# Shaping a minibinder against HndB

## The starting interface

We began with an 80-residue, four-helix minibinder set against HndB, a subunit of a bacterial NADP-reducing hydrogenase. Every structure and binding change here was computed, with nothing measured at the bench.

The target sequence: MKITSIEDLKRIKEEAQKNTLLREGTADIKIVVCMGTCGIAAGARQVMSSLLDEVSKRNLKNVIITQAGCIGLCDREPLISVEKGGEKVYYGDLSPDKARQIISSHVVNGQIIGEWVVHTER

The starting binder: SKMYMLNIIEEILPDPDVIAEMLKILGVESEDDIDEFYEQLLEIAEAEHDYPDPELDRELLRAIRRLRRRMKRIFRILNQ

Here is the predicted structure of the unmutated complex.
């Protein structure tokens, strides 16, 4: 990639800083999107896209978003887990809009949306 | 401005993880690619039409040279 301006340099710096925060193992919050075959057919990619967009738009630096295969709850996909404070909560039957609301409520404000929870573990 | 450029570089310099990600974003595959990026930084710095400030010019050049050295060092570590 070639750069020609200070703004190009700034953009590369900001992207690099964001990527290091998303990859740090010391992140406060870990989100895993279930990307099994059933989940993809149900819209897991659109849910993943919404989560990434919301994290970027809010400039959240303490959140890791990754993907994993099916965990045996295929009929509840699209499914994500959110791990915060040692507690892991699974949300199911999601849409892109619900994913954005989970960022606002659970990730930012610490308020689990119990209505959408399908499973919990510690 | 050259001061703005210097501030950006000085935020990058102390963080090896940011430098490693920059190598990935830039698509660096060899040390020659780092030298090309270095030349691009020199061209950008020379294109700035600030009021003359020799001390700032020296500081900016020093920061650009240090970034090249850190990029090469980290590139070598990553390719062990």
């Amino acid at each position: 990639m070639k750069i020609t301006s200070i703004e190009d340099l700034k953009r590369i710096k900001e992207e690099a800083q964001k990527n290091t925060l998303l990859r740090e193992g010391t992140a406060d919050i870990k989100i895993v999107v279930c990307m099994g075959t059933c989940g993809i057919a149900a819209g897991a990619r659109q849910v993943m896209s919404s989560l990434l967009d919301e994290v970027s738009k809010r400039n959240l630096k303490n959140v890791i978003i990754t993907q994993a295969g099916c965990i045996g709850l295929c009929d509840r996909e699209p499914l994500i887990s959110v791990e915060k404070g040692g507690e892991k909560v699974y949300y199911g039957d999601l849409s892109p809009d619900k994913a954005r609301q989970i960022i606002s409520s659970h990730v930012v404000n610490g308020q689990i949306i119990g209505e959408w929870v399908v499973h919990t573990e510690r | 401005s050259k001061m703005y450029m210097l501030n950006i570089i000085e935020e990058i310099l102390p963080d090896p993880d940011v430098i490693a990600e920059m190598l990935k974003i830039l698509g660096v595959e060899s040390e020659d690619d780092i030298d090309e990026f270095y030349e691009q930084l020199l061209e950008i710095a020379e294109a700035e039409h600030d009021y003359p400030d020799p001390e700032l010019d020296r500081e900016l050049l020093r920061a650009i040279r240090r970034l090249r050295r850190r990029m090469k060092r980290i590139f070598r570590i990553l390719n062990q």

The binder's first three helices gathered around the target's N-terminal helix, covering its hydrophobic I6, L9 and I12. At the edges, binder E11 and E21 formed salt bridges with target K13 and R23. This design was our first lead.

## Around the target's N-terminal helix

The first mutant was D17V+E21Q+L61I. Binder D17 had touched target T20, E21 had met target A16, N19, T20 and R23, and L61 had no steady partner. The predicted complex was about as tight as with the current lead, which stayed. V17 reached target L52 and I65 while Q21 gave up the salt bridge, so gain and loss may have cancelled.

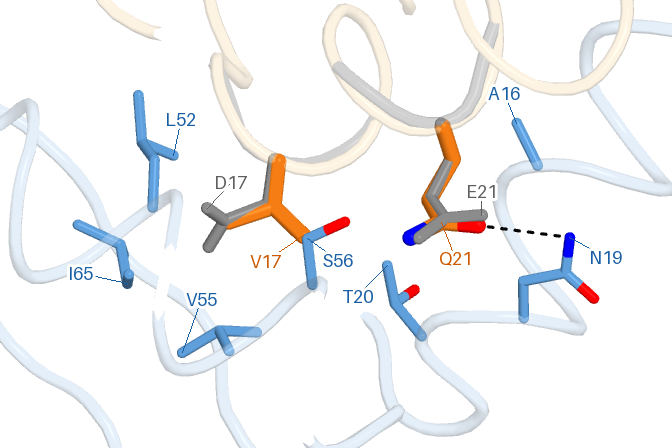
E21Q and D17V near target N19, T20 and I65, with old side chains gray, new ones orange and target residues blue. Dashes in these pictures mark polar contacts in a single prediction; the discussion ignores those that don't recur across predictions.

Next came I8H+L26I+F37W+I44K. Binder I8 had rested on target L9, K10 and K13, L26 on target M1 and I12, and F37 and I44 around target I3. These mutations undermined the predicted interaction. No reliable pose emerged, perhaps because histidine and lysine suited hydrophobic sites poorly.

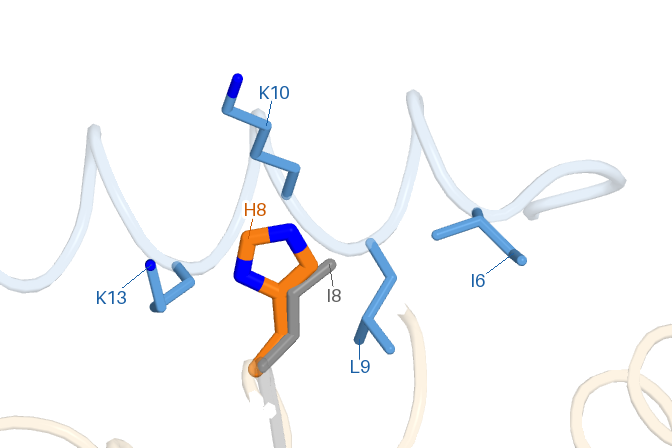
I8H overlaid beside target L9, K10 and K13.

In M22Y+I25W+E48V, the original M22 and I25 had shared target I12, and E48 had touched target I6. Think of this as a downgrade to predicted binding. The binder's placement became uncertain; the aromatic rings may have crowded the target helix.

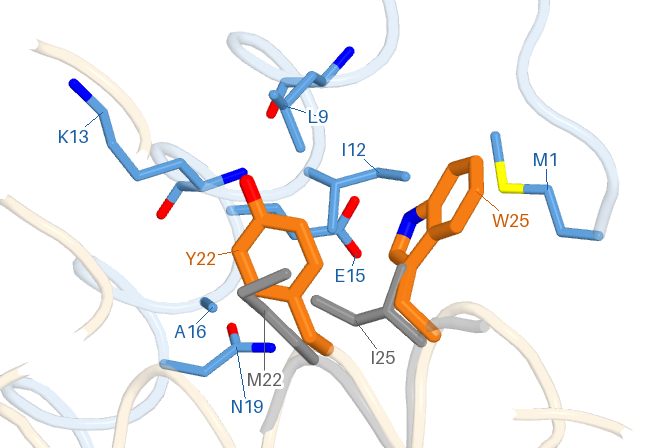
I25W and M22Y overlaid near target I12 and A16.

S1D+E21Q+I44M+E48D changed three residues around target I6, plus the partner of target R23. The complex was predicted to be looser than with the current lead. Without a trustworthy pose, the cause remained open.

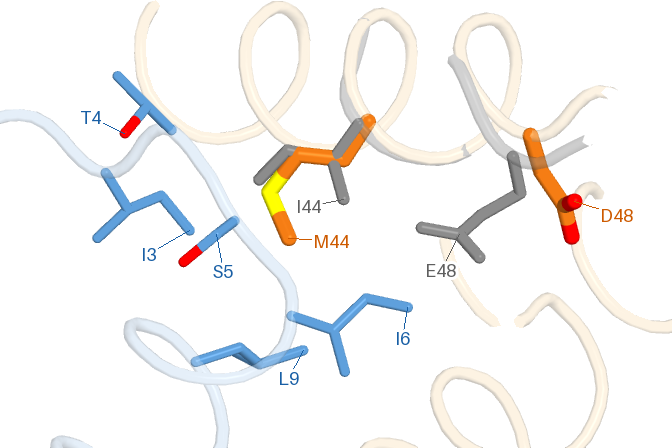
I44M and E48D overlaid near target I3 and I6.

I25H+F37M replaced an isoleucine lying on target I12, E15 and A16, and a ring lying on target I3. With this pair, the modelled interaction weakened. The binder found no convincing position, possibly because both hydrophobic contacts suffered.

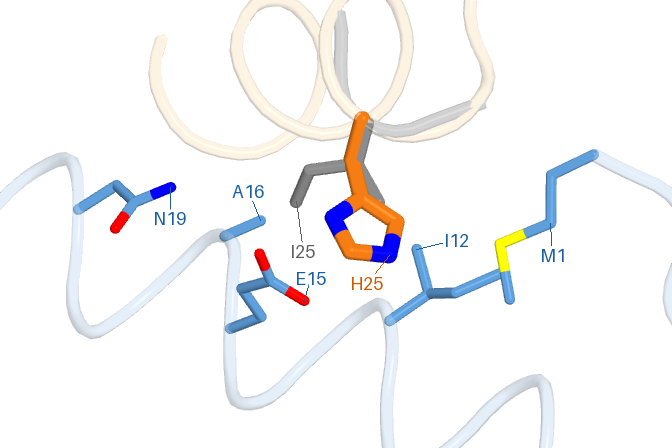
I25H overlaid beside target I12, E15 and A16.

Then came I8M+I12Q+E48I, where both binder isoleucines had leaned on target K13, and E48 on target I6. Count it as a predicted downgrade. The pose was unresolved, though glutamine may have covered the lysine's carbon chain less well.

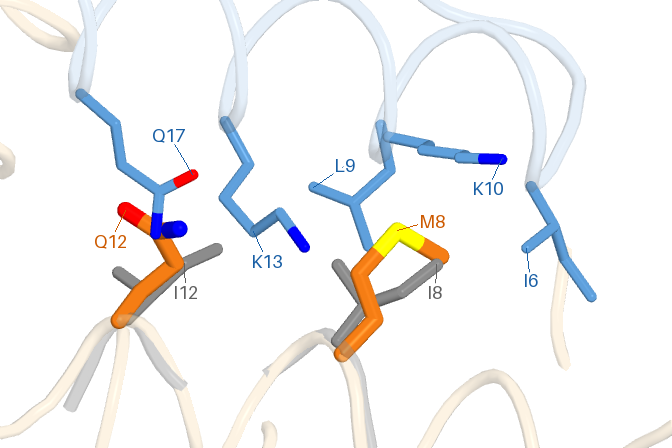
I8M and I12Q overlaid near target L9 and K13.

I8D+E11W+L41V+E48V altered residues touching target L9 and I6, along with the salt bridge to target K13. The computed complex was looser than the current lead's. Its geometry was unreliable, but putting a charge beside leucine while removing a charge pair was plausibly costly.

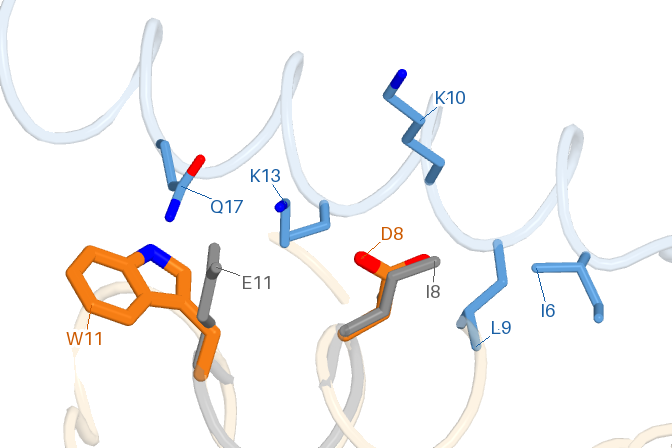
I8D and E11W overlaid near target L9 and K13.

In V18L+L41R+I44V, the old residues had touched target Q17, L9 and the stretch from I3 to I6, respectively. The changes undercut the predicted interaction. No dependable pose resulted, and arginine facing target L9 was one suspect.

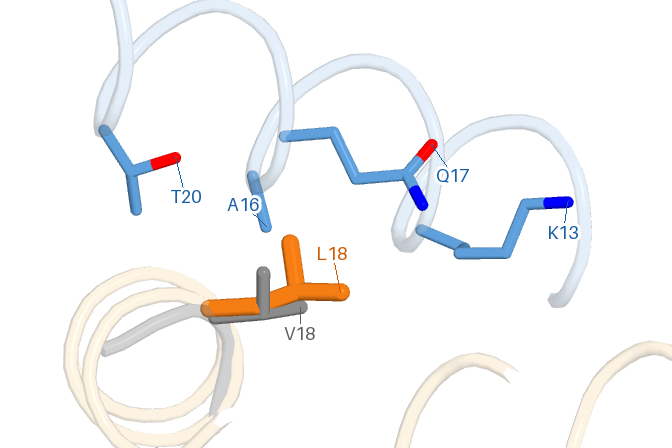
V18L overlaid beside target Q17 and T20.

## The turn into binder helix 2

Now consider D15N+P16A+D17V+E21Q. Binder D15 and P16 had lacked steady partners, while D17 and E21 had sat around target T20. This was an upgrade to predicted binding, and it became the current lead.

N15 hydrogen-bonded to the backbone of target V63 and I65. Binder A16 met target M48 and formed a backbone hydrogen bond with target I65, while V17 nestled against target T20, V55 and I65. Helix 4 also engaged target M48, S49 and Q67. Since D17V and E21Q had appeared in the neutral first mutant, positions 15 and 16 probably made the difference, perhaps with their help. Alanine has the backbone NH that proline lacks, a useful feature beside a strand.

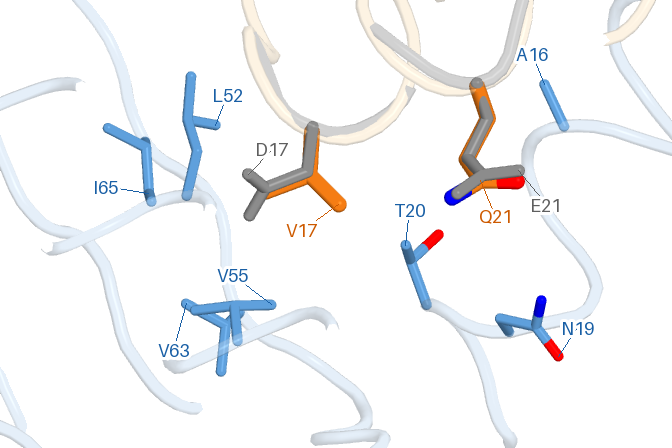
E21Q and D17V near target A16, T20, V55 and I65.

I8Q+V17Y+Q21F changed the residues against target L9, the V55 and I65 patch, and target A16, respectively. The complex was predicted to be far looser than with the current lead. It had no credible pose; tyrosine may have overfilled valine's site, or glutamine weakened helix 1's packing.

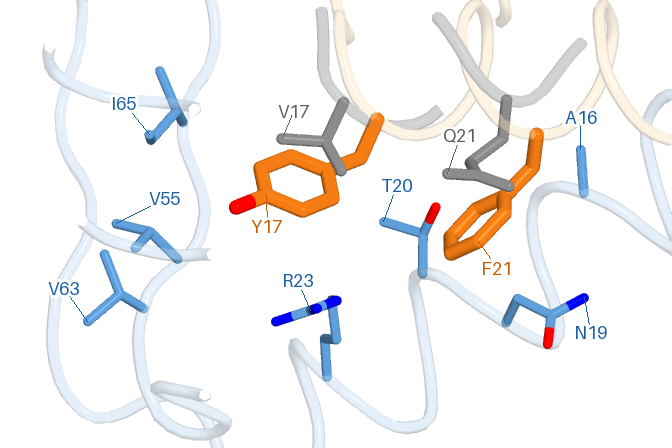
V17Y and Q21F near target A16, V55 and I65.

In E11D+P14E, binder E11 had paired with target K13 but lain near target E24, and P14 had grazed the target strand. These mutations reinforced the predicted interaction and were carried forward. D11 kept the salt bridge without the nearby like charge, and helix 4 gained contacts with target M35 and L52. Reduced repulsion was a plausible reason, though neither mutation was tested alone.

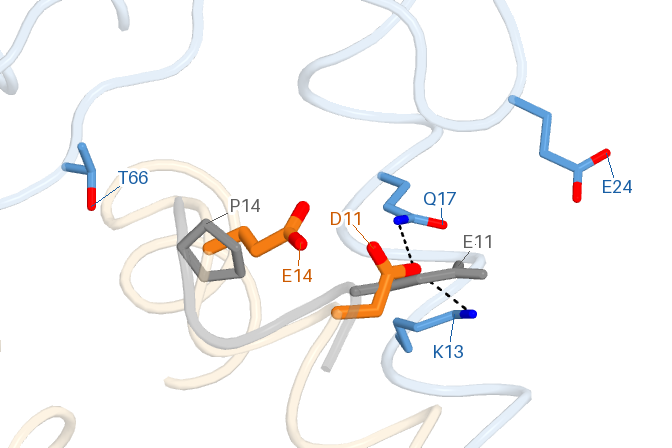
E11D and P14E with target K13, E24 and T66.

## Across the helix and strand contacts

I9P+E48H replaced residues touching target L9 and I6. Think of it as a step down in modelled binding. H48 still met target I6, but P9 lost target L9, and binder Y4 and I8 also shed contacts. Proline probably disturbed helix 1.

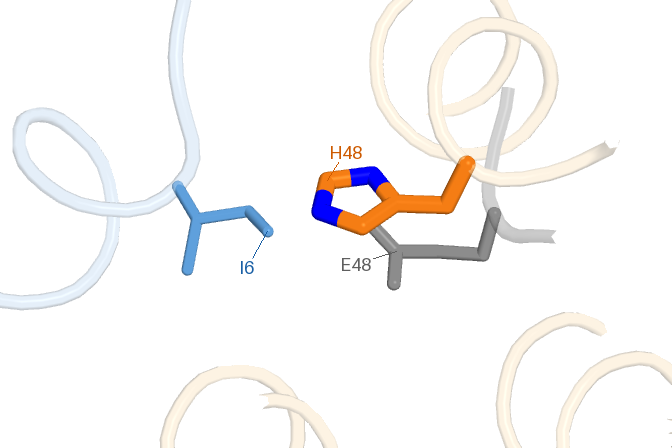
E48H beside target I6.

For I8L+I25V+R73Q, both isoleucines had lain along the target's N-terminal helix, and R73 had contacted target M35 and Q67. The predicted complex was about as tight as before, so the current lead stayed. Some contacts went, but those with target L9, I12 and Q67 survived, which may have sufficed.

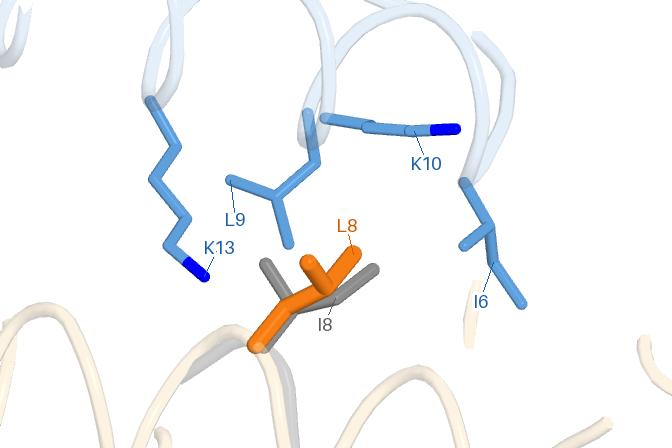
I8L near target L9, K10 and K13.

Next was Y4E+A16P+V17L. Binder Y4 had hydrogen-bonded to target K10, and binder A16 to the backbone of target I65, which V17 also touched. The predicted interaction was severely undermined. Both bonds vanished, as did N15's bond to target I65, and L17 shifted toward target M48 and L52. Restoring proline likely disrupted the strand pairing, although the other mutations may have contributed.

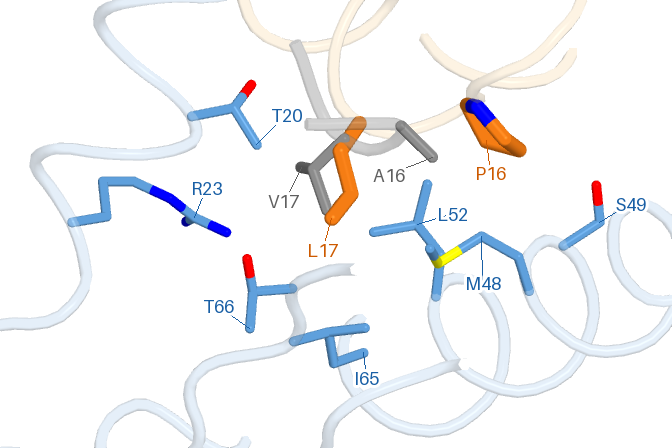
V17L and A16P near target M48, L52 and I65.

## The flanks of the interface

In K24R+H49E+R73M, only R73 had held steady contacts, touching target M35 and hydrogen-bonding to target Q67. This was a predicted upgrade and became the current lead. M73 lay against both residues, R24 brushed target N19, E49 had no steady partner, and binder A16 gained contact with target M48. Methionine may have suited this partly nonpolar surface, but its effect was not isolated.

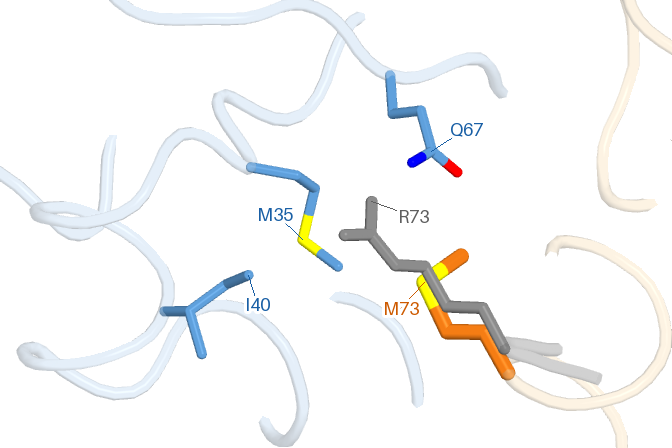
R73M beside target M35 and Q67.

Then came L13I+M22I+Q40N. L13 had skimmed target T66, M22 had covered target I12, and Q40 had hydrogen-bonded to the backbone of target I3. The complex was predicted to be tighter, and this mutant took over as the current lead. I22 still met target I12, while I13 had no steady contact and N40 lost the hydrogen bond. These contacts did not explain the gain.

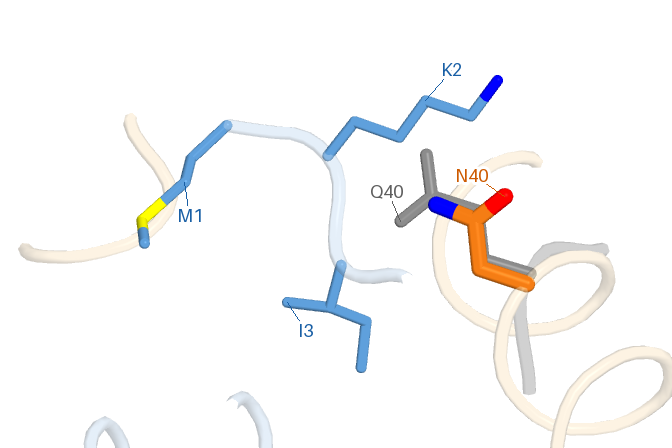
Q40N near target K2 and I3.

In N40E+I77V, N40 had only grazed target K2 and I3, while I77 had rested on target R45, M48 and S49. The modelled interaction was essentially undisturbed, and the current lead stayed. E40 restored the bond to target I3 and V77 kept its partners, but binder R70 lost a bond to target Q67, perhaps an even trade.

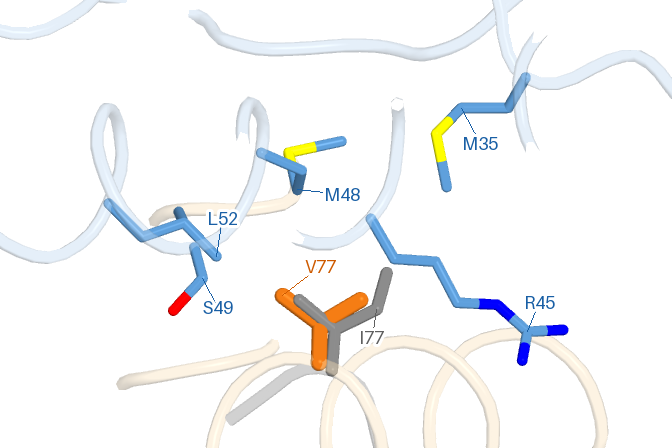
I77V against target R45, M48 and S49.

## The loop beside the target strand

E14H+N15K+V17F+I25W changed three residues near target I65 and one on target I12. Think of it as a large downgrade to predicted binding. The binder could not be placed reliably; losing asparagine's hydrogen bond and adding bulky rings were both plausible causes.

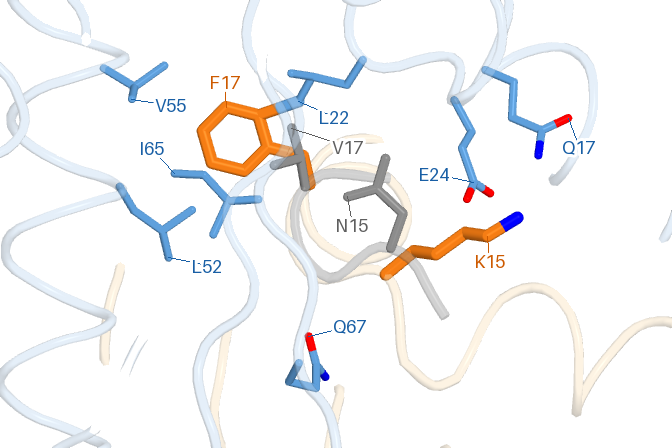
V17F and N15K near target V55, I65 and Q67.

In I9M+E14T, binder I9 had lightly touched target L9, and E14 had skimmed target I65 and T66. The predicted complex was looser than with the current lead. M9 settled on target L9 and T14 made a backbone hydrogen bond with target T66, while R70 lost its bond to target Q67. The contacts offered no clear explanation.

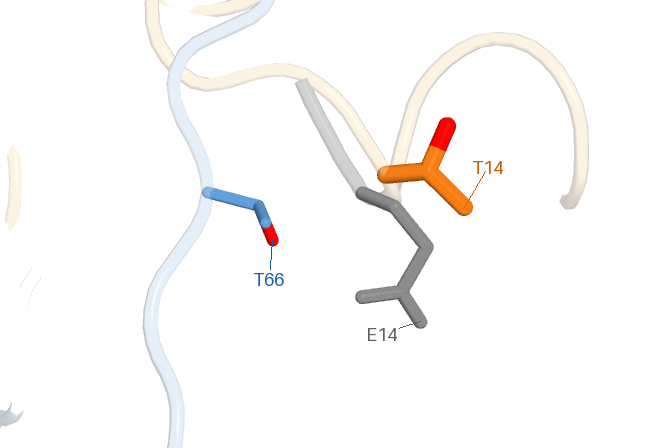
E14T beside target T66.

## The whole interface

The best design came from the L13I+M22I+Q40N mutant and carried E11D+L13I+P14E+D15N+P16A+D17V+E21Q+M22I+K24R+Q40N+H49E+R73M. Its predicted binding was far better than the starting design's, with a confidently modelled interface.

Its sequence: SKMYMLNIIEDIIENAVVIAQILRILGVESEDDIDEFYENLLEIAEAEEDYPDPELDRELLRAIRRLRRRMKMIFRILNQ

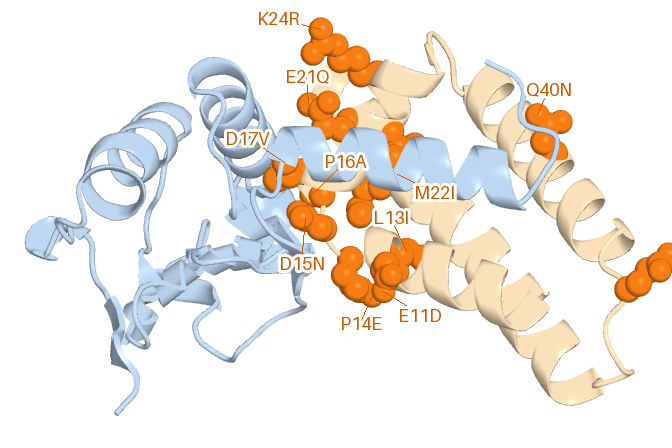
The final complex, with the target pale blue, the binder pale orange and side chains that differ from the start as orange spheres.

So what did this target want? Along its N-terminal helix, the predictions favored hydrophobic binder residues at 5, 8, 12, 22, 25, 37, 41 and 44, edged by Y4 facing target K10 and a short acid at 11 facing target K13. At the strand around target I65, they favored a hydrogen-bonding asparagine at 15, a small residue with a free backbone NH at 16, and a compact valine at 17. On helix 4, they favored nonpolar side chains at 73, 77 and 78 against target Q67, M48 and L52, with R70 bonding to target Q67.

Because mutations came in groups, the warnings were tentative. The predictions disfavored mutants with proline at binder position 9 or 16, large aromatics at 17 or 25, and polar or charged side chains at 8, 41 or 44.